# Shaping a minibinder against the heme-degrading monooxygenase HmoA

The starting design is an 89-residue minibinder that rests its first and fourth helices against a largely helical surface of HmoA, a heme-degrading monooxygenase from Bacteroidota.

Target sequence, possibly a single domain of the protein: MKMITLWCMLLFGSSSLPEKYVVEIIRYKVPADQQKDFEAAYAEGGKSLKASPYCLHYEVIHGIEEPEKYIVRIHWTSKEDHEKLFRQSAAFRSFFKEVRPFFDNIEEMKHYDQTSISWTK

Starting binder: NVNSPESQEKIHRVMELIADKLDEIVEIARERGLEDFLRGKKEDPEAARRFMNEVFAEFEDEFEKEGLSEEEREVVKRQARAFWKNYPI

Backbone model:
Amino acid sequence: MKMITLWCMLLFGSSSLPEKYVVEIIRYKVPADQQKDFEAAYAEGGKSLKASPYCLHYEVIHGIEEPEKYIVRIHWTSKEDHEKLFRQSAAFRSFFKEVRPFFDNIEEMKHYDQTSISWTK
Amino acid sequence: NVNSPESQEKIHRVMELIADKLDEIVEIARERGLEDFLRGKKEDPEAARRFMNEVFAEFEDEFEKEGLSEEEREVVKRQARAFWKNYPI
């Protein structure tokens, strides 16, 4: 493992260790006649999240059993970076402009730490 | 109606003014010991309500200047409260 890891670093430059991040989960309830506009707002607002150095990942998922429910999952470099540095950025103001109409639809917004328990096929 | 494009533009302009003052609002909340309520860590709905009423009083001139109806003002207050609940501190 050490030899293989070093060899890969030499071939591709320095590789990064897995980054620590904080997960934000935002739960929305969006009436059917607003869902198209909601998804469009997050498609555009996602560009602002992608432009931020404090956002590492985002996705929007739509409930199957509860068709009015959405979850927005965002990975931040830290809770403080999200709550202070991102909030003070131009990226936040652009994001705010797009998602502000749906603030009433937020049912929950919470941060979660990573654990060591995960697997990806 | 508050869902019209014209109403949403007025609401957005006022919400943008409120967002421009977020740092000041957070500082006041911190000085009054209310930042945990803005972050959803503690529940004191009466203290939070009084603070929110003070904040919205500071925007009364803007509500009037934009010609916000009572329904539009309620949308602004509701969205501002939802935003501040999740405001990073």

The binder's Met15, Ala19, Ala82 and Phe83 cover an aromatic patch formed by target Phe92, Phe96 and Phe103. Around it, polar side chains meet charged target residues, including Arg87, Arg93, Arg100 and Asp104. All structures and binding outcomes here are computed predictions, not laboratory measurements.

Each step makes substitutions in the working design, the best binder so far, and is compared with it. Residues belong to the binder unless marked as the target's.

## Step 1

Problem: True or false: changing Met15 to Leu and Ile89 to Arg would favor binding.

Solution: False; predicted binding is about the same. Leu15 lies against target Phe96 and Arg100 as methionine does, and position 89 only grazes target Glu83 with either side chain. Glu16 gains a salt bridge to target Arg93, while Arg78 loses one to target Asp104 and some aromatic packing disappears. Neither substitution is kept.

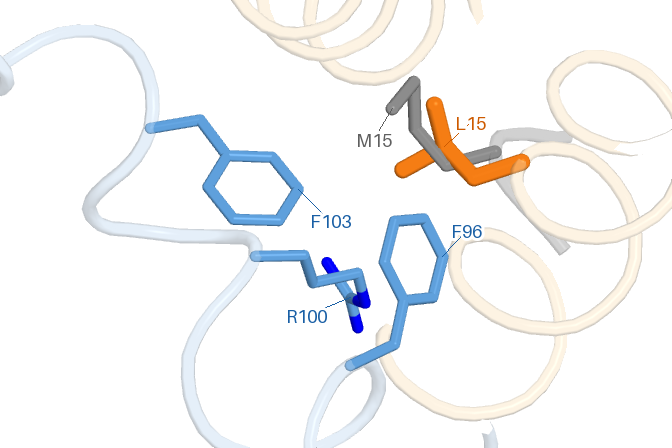
Met15 to Leu beside target Phe96, Arg100 and Phe103, with the old side chain gray, the new one orange and target residues blue. Dashes in these pictures mark polar contacts in a single prediction; the text follows the consensus of the predictions, so the two can differ.

## Step 2

Problem: Is this binder improved by changing Lys41 to Glu?

Solution: It appears not; modelled binding hardly changes. Lys41, on the second helix, sits near the like charge of target Lys79. Glutamate removes that pairing but finds no lasting partner, and Phe83 loses touch with target Phe92. The repulsion probably costs little, and Lys41 stays.

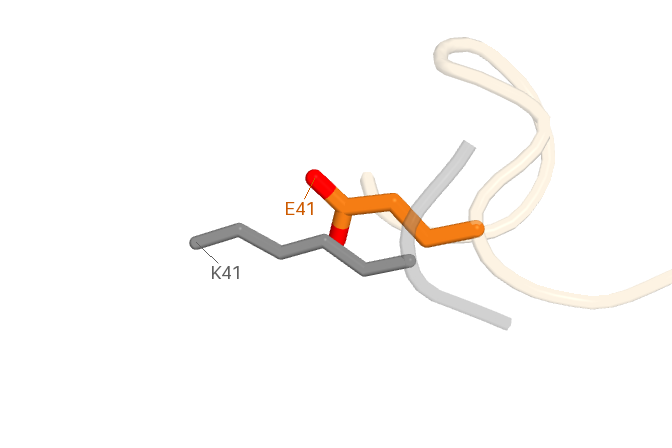
Lys41 to Glu, with the old binder laid onto the new pose and no target residue near enough to draw.

## Step 3

Problem: How would you describe the impact of Asp23 to Ala on binding?

Solution: Positive, the prediction suggests. This first-helix position gives up its salt bridge to target Arg87, and Phe83 leaves target Phe92. However, two bridges form along the same helix, from Glu9 to target Lys97 and from Glu16 to target Arg93. Releasing one charge pair may let the helix settle into better ones. Ala23 enters the working design.

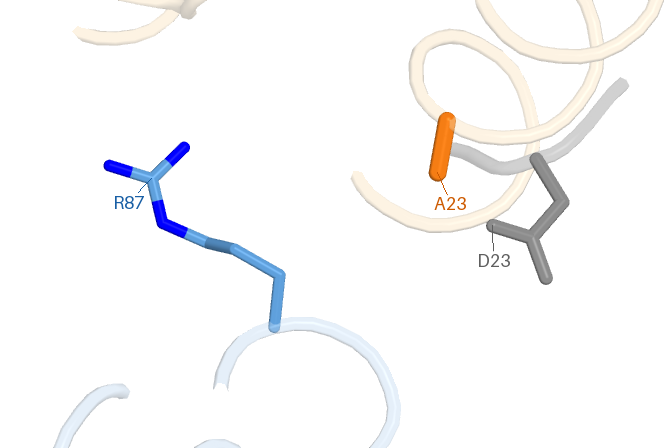
Asp23 to Ala beside target Arg87.

## Step 4

Problem: What is the predicted binding consequence of Glu16 to Leu with Phe83 to Trp?

Solution: Improvement. Position 16 trades its salt bridge with target Arg93 for packing against target Phe92, Arg93 and Phe96. On the fourth helix, the larger ring of Trp83 keeps target Phe96 and Phe103 and also reaches target Met109. New contacts elsewhere include Ile11 against target Arg100 and a bridge from Glu27 to target Lys84. Fuller coverage of the hydrophobic patch is a plausible cause, though neither substitution can be credited alone. Both are carried forward.

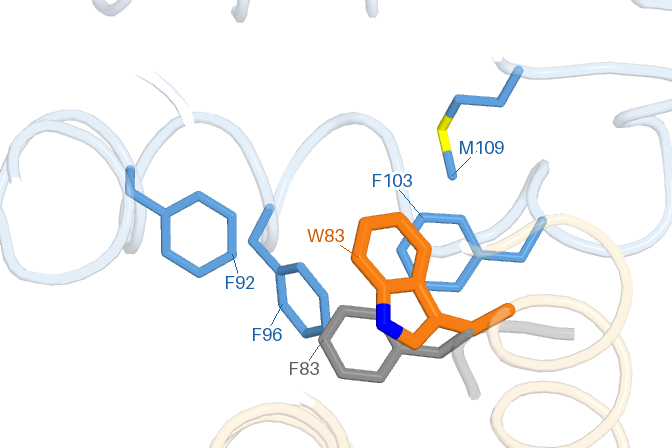
Phe83 to Trp among target Phe92, Phe96, Phe103 and Met109.

## Step 5

Problem: With Met15 to Trp and Ala82 to Met, would the binder lose grip on the target?

Solution: Yes, its predicted grip loosens greatly. Trp15 meets the same target residues as Met15: Phe96, Arg100 and Phe103. Ala82 sits snugly against target Phe103 and Asp104, whereas methionine only brushes them and target Ile106. Ala19 also leaves target Phe96, and the Glu27 bridge breaks. Extra bulk at either site may hold the helices off the surface. The pair is discarded.

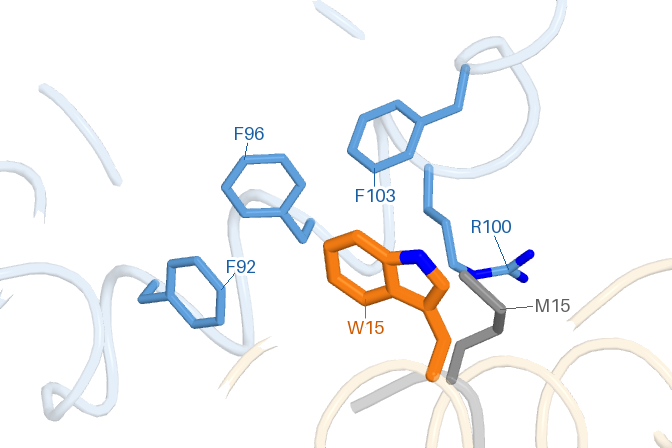
Met15 to Trp with target Phe92, Phe96, Arg100 and Phe103.

## Step 6

Problem: True or false: relative to the working design, His12 to Gln would favor binding.

Solution: True, according to the prediction. His12, on the first helix, rests against target Lys97. Glutamine preserves that contact and adds hydrogen bonds to target Arg100 and the backbone of target Arg93. Its flexible amide can both donate and accept hydrogen bonds, which likely suits this polar edge of the patch. Gln12 joins the working design.

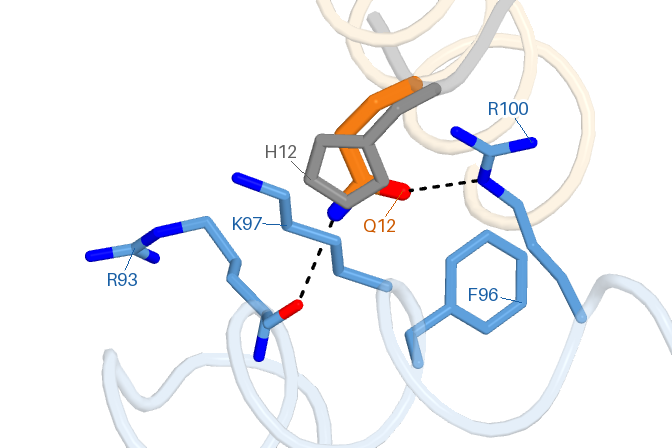
His12 to Gln near target Arg93, Phe96, Lys97 and Arg100.

## Step 7

Problem: Is the binder improved by changing Asp20 to Lys?

Solution: It appears not; predicted binding worsens. In the working design, Asp20 on the first helix forms a salt bridge with target Arg87. Lysine reverses the charge and has no stable partner, and the backbone of Ala19 loses its hydrogen bond to the same arginine. New contacts from the binder's Tyr87 apparently fail to compensate. Asp20 remains.

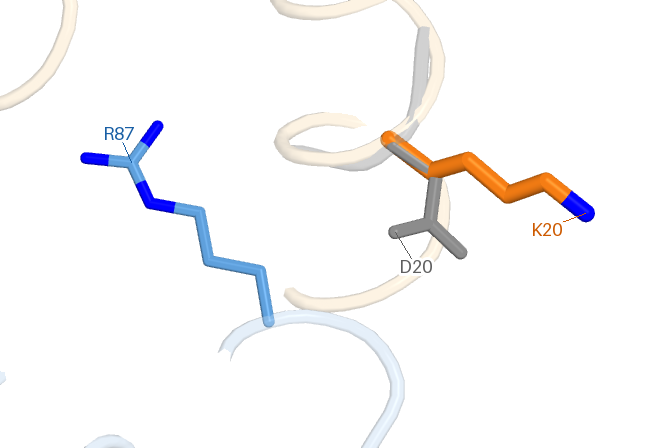
Asp20 to Lys beside target Arg87.

## Step 8

Problem: How would you describe the impact of Gln8 to Glu on predicted binding?

Solution: Negligible, most likely. Gln8, early in the first helix, hydrogen-bonds to target Arg100 through both side chain and backbone. Glutamate replaces these bonds with a salt bridge, while Ile11 slips off that arginine and Ala23 meets target Arg87. One polar attachment seems about as useful as the other, and Gln8 is retained.

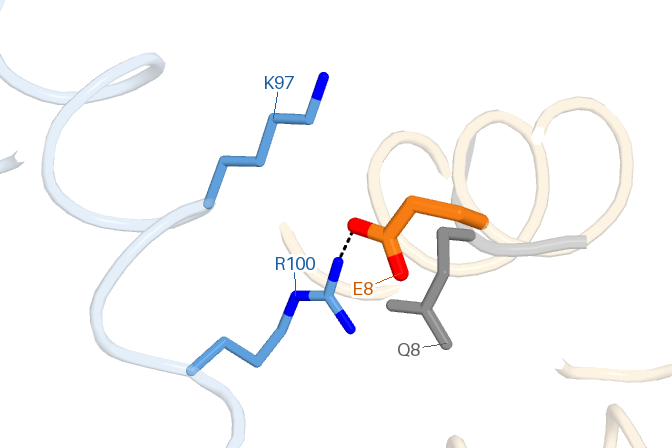
Gln8 to Glu near target Lys97 and Arg100.

## Step 9

Problem: What verdict describes the modelled effect of Arg30 to Tyr on binding?

Solution: Decline. Arg30, late in the first helix, lies near the positive charge of target Lys79 but also bridges to target Glu83. Neutral tyrosine holds on to neither. The attraction is probably worth more than the repulsion costs, and the working design keeps arginine.

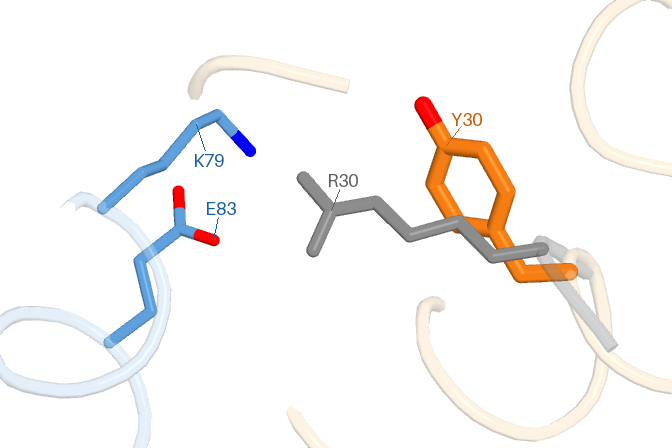
Arg30 to Tyr with target Lys79 and Glu83.

## Step 10

Problem: Would changing Gln8 to Trp make the binder lose grip?

Solution: Yes, its grip is expected to loosen sharply. The hydrogen bonds to target Arg100 vanish, tryptophan lies against target Arg93 instead, and the binder shifts on the target. Since glutamine and glutamate fare similarly here, a polar link to target Arg100 may help hold the helix in place. Trp8 is rejected.

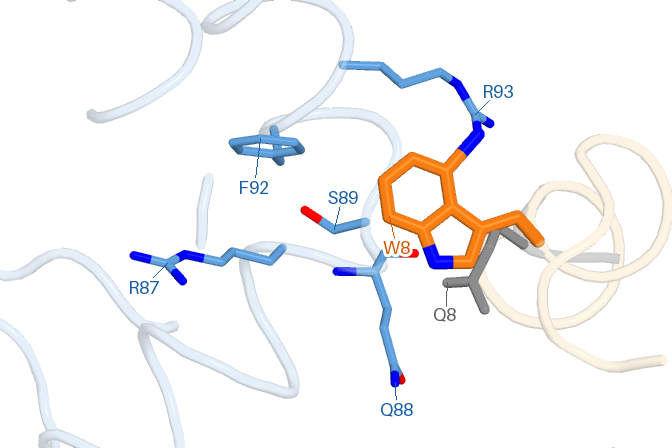
Gln8 to Trp, with the old binder laid onto the new pose, near target Arg87, Gln88, Ser89, Phe92 and Arg93.

## Step 11

Problem: True or false: Met15 to Phe together with Trp83 to Phe would favor binding.

Solution: False; computed binding is far worse. Phe15 retains methionine's partners, but Phe83 falls short of target Met109, which Asn86 now touches. Both Leu16 and Ala19 lose contact with target Phe96. A rigid ring at 15 may displace its neighbors, or the smaller ring at 83 may leave a gap; this step cannot separate the two. Met15 and Trp83 stay.

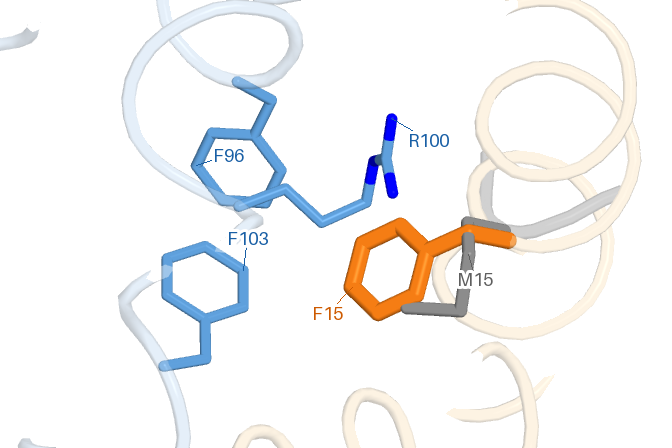
Met15 to Phe against target Phe96, Arg100 and Phe103.

## Step 12

Problem: Does Asn86 to Phe improve this binder?

Solution: It appears not; predicted binding falls steeply. Asn86, at the end of the fourth helix, touches target Ile106 and hydrogen-bonds to its backbone. Phenylalanine spreads across target Ile106, Glu107, Glu108 and Met109 but cannot make that bond. Met15, Leu16 and Ala19 each lose a contact with the aromatic patch, suggesting that the ring gains surface at the edge by disturbing the center. It is not adopted.

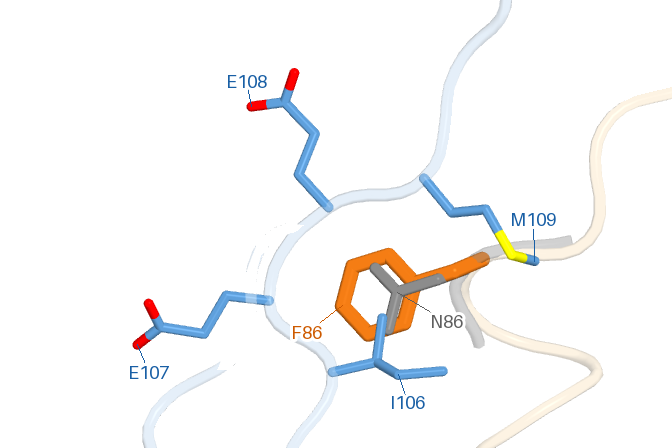
Asn86 to Phe along target Ile106, Glu107, Glu108 and Met109.

## Step 13

Problem: What impact is Glu9 to Gly expected to have on binding?

Solution: Negative, most likely. Glu9 forms a salt bridge with target Lys97, and glycine has no side chain to maintain it. Glycine also tends to destabilize helices, so a looser first helix could add to the loss. Glu9 is kept.

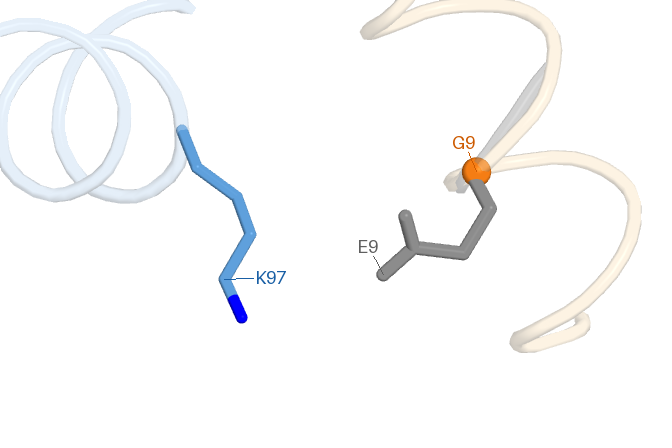
Glu9 to Gly beside target Lys97.

## Step 14

Problem: What change in predicted binding follows from Glu27 to Ser with Arg30 to Lys?

Solution: None. Serine gives up the first-helix bridge to target Lys84, while Lys30 behaves like arginine, pairing with target Glu83 close to target Lys79. Pro88 gains a contact with target His111. The Glu27 bridge looks dispensable in this combination, and either positive side chain seems to serve at 30. The working design is unchanged.

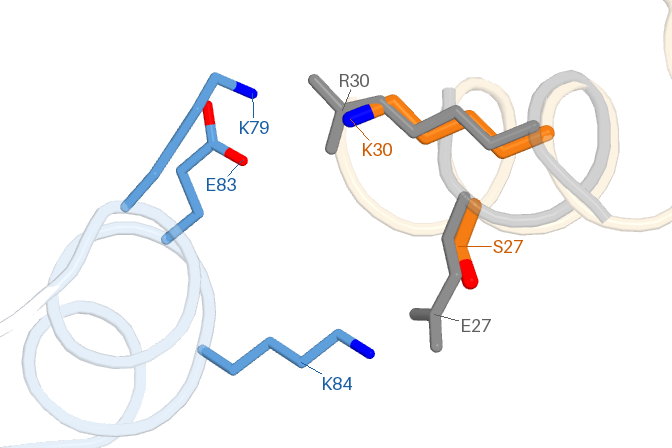
Arg30 to Lys and Glu27 to Ser with target Lys79, Glu83 and Lys84.

## Step 15

Problem: Would the Ala19 to Leu variant lose grip on the target?

Solution: Yes, its modelled grip loosens. Leucine preserves alanine's backbone hydrogen bond to target Arg87 and its contact with target Phe96, and adds packing against that arginine. Yet Met15 parts from target Arg100, and Trp83 from target Phe96. A larger side chain in the middle of the first helix may act as a wedge. Ala19 stays.

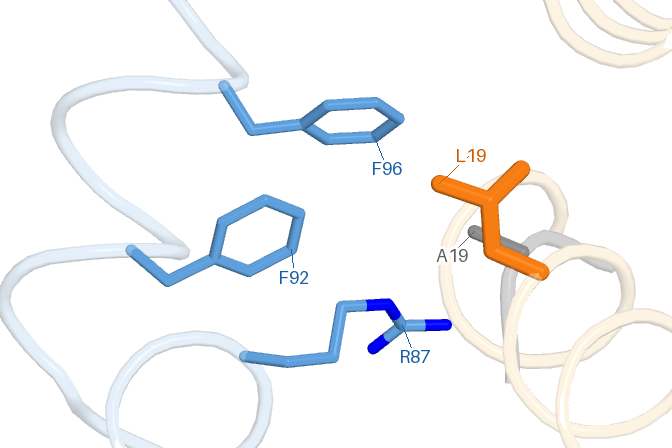
Ala19 to Leu among target Arg87, Phe92 and Phe96.

## Step 16

Problem: True or false: Arg78 to Lys with Ala82 to Gln would favor binding.

Solution: False; the pair is predicted to disfavor it strongly. On the fourth helix, Lys78 retains arginine's packing and salt bridge with target Asp104. Gln82 keeps alanine's contacts with target Phe103 and Asp104 and adds a hydrogen bond to the latter. These contacts do not explain the large loss, and neither substitution can be singled out. Both are dropped.

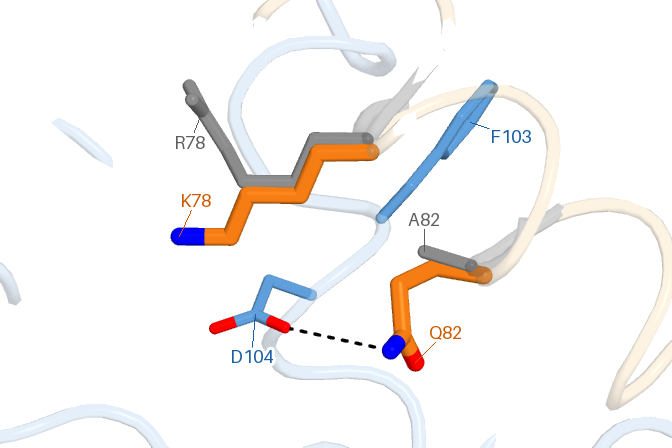
Ala82 to Gln and Arg78 to Lys beside target Phe103 and Asp104.

## Step 17

Problem: Is the working design improved by Arg30 to Trp?

Solution: It appears not; computed binding weakens. Tryptophan merely skims target Lys79 and Glu83, and the salt bridge to the latter is gone. Tyrosine also does worse here while the lysine-bearing variant holds level, so positive charge is probably what matters. Arg30 remains.

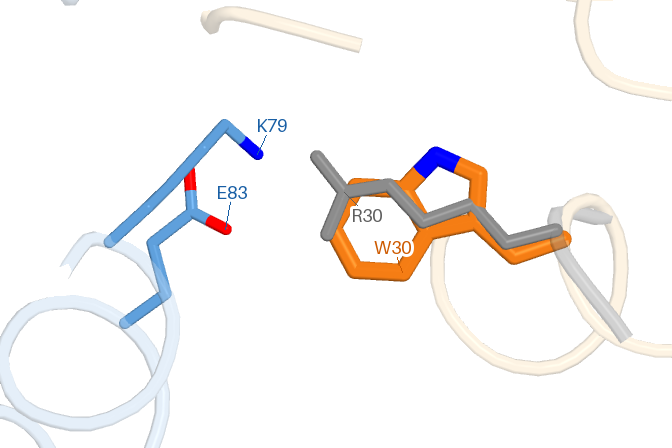
Arg30 to Trp near target Lys79 and Glu83.

## Step 18

Problem: How would you describe the impact of Gln12 to Ser with Ala23 to Ser on predicted binding?

Solution: Negative, most likely. Ser12 still touches target Lys97 and hydrogen-bonds to target Arg100, but loses the bond to the backbone of target Arg93. Position 23 has only glancing contact before and after. Gln79 gains hydrogen bonds to target Pro101 and Asp104, while Ala82 lifts off target Phe103 and Asp104. Serine's shorter reach at 12 may contribute, though it is not tested alone. Neither substitution is kept.

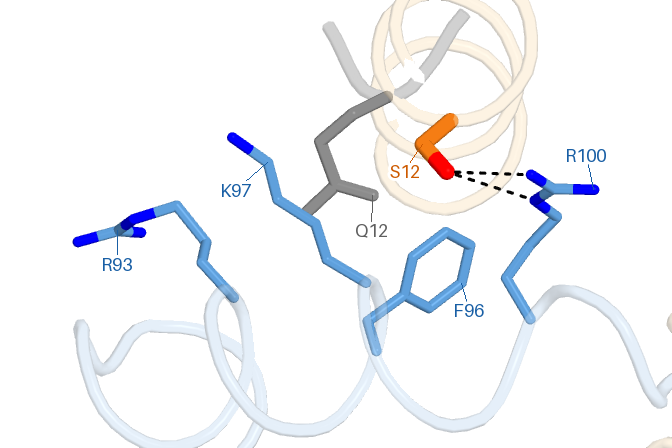
Gln12 to Ser with target Arg93, Phe96, Lys97 and Arg100.

## The resulting design

The best design overall emerges from step 6 and carries His12 to Gln, Glu16 to Leu, Asp23 to Ala and Phe83 to Trp. It is predicted to bind far better than the starting design, with a confidently modelled interface.

Final binder: NVNSPESQEKIQRVMLLIADKLAEIVEIARERGLEDFLRGKKEDPEAARRFMNEVFAEFEDEFEKEGLSEEEREVVKRQARAWWKNYPI

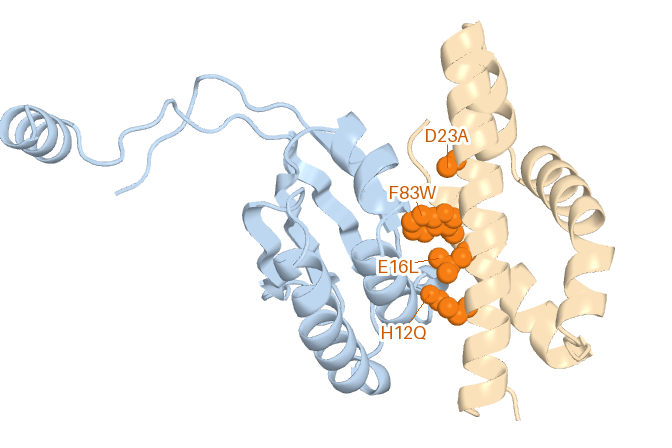
The whole final complex, with the target pale blue, the binder pale orange and side chains that differ from the start as orange spheres.

## What this target wants from a binder

The predictions favor a closely fitted hydrophobic center over target Phe92, Phe96, Phe103 and Met109. Flexible Met15 and the jointly introduced Leu16 and Trp83 supply the bulk, with small alanines at 19 and 82 beside them.

Around that center they favor polar side chains matched to their partners: glutamine or glutamate at 8 for target Arg100, and the amides of Gln12 and Asn86 for the target's backbone. Acidic residues at 9 and 20 suit target Lys97 and Arg87, a positive residue at 30 suits target Glu83, and Arg78 pairs with target Asp104. Not every salt bridge helps, since alanine is preferred to aspartate at 23.

The predictions argue against aromatic rings at 8, 30 and 86, leucine at 19, glycine at 9 and charge reversal at 20. Variants with a ring at 15 or a larger residue at 82 also fare much worse, though each carries a second substitution. Added contacts tend not to pay when they disturb the packing on the target's aromatic patch.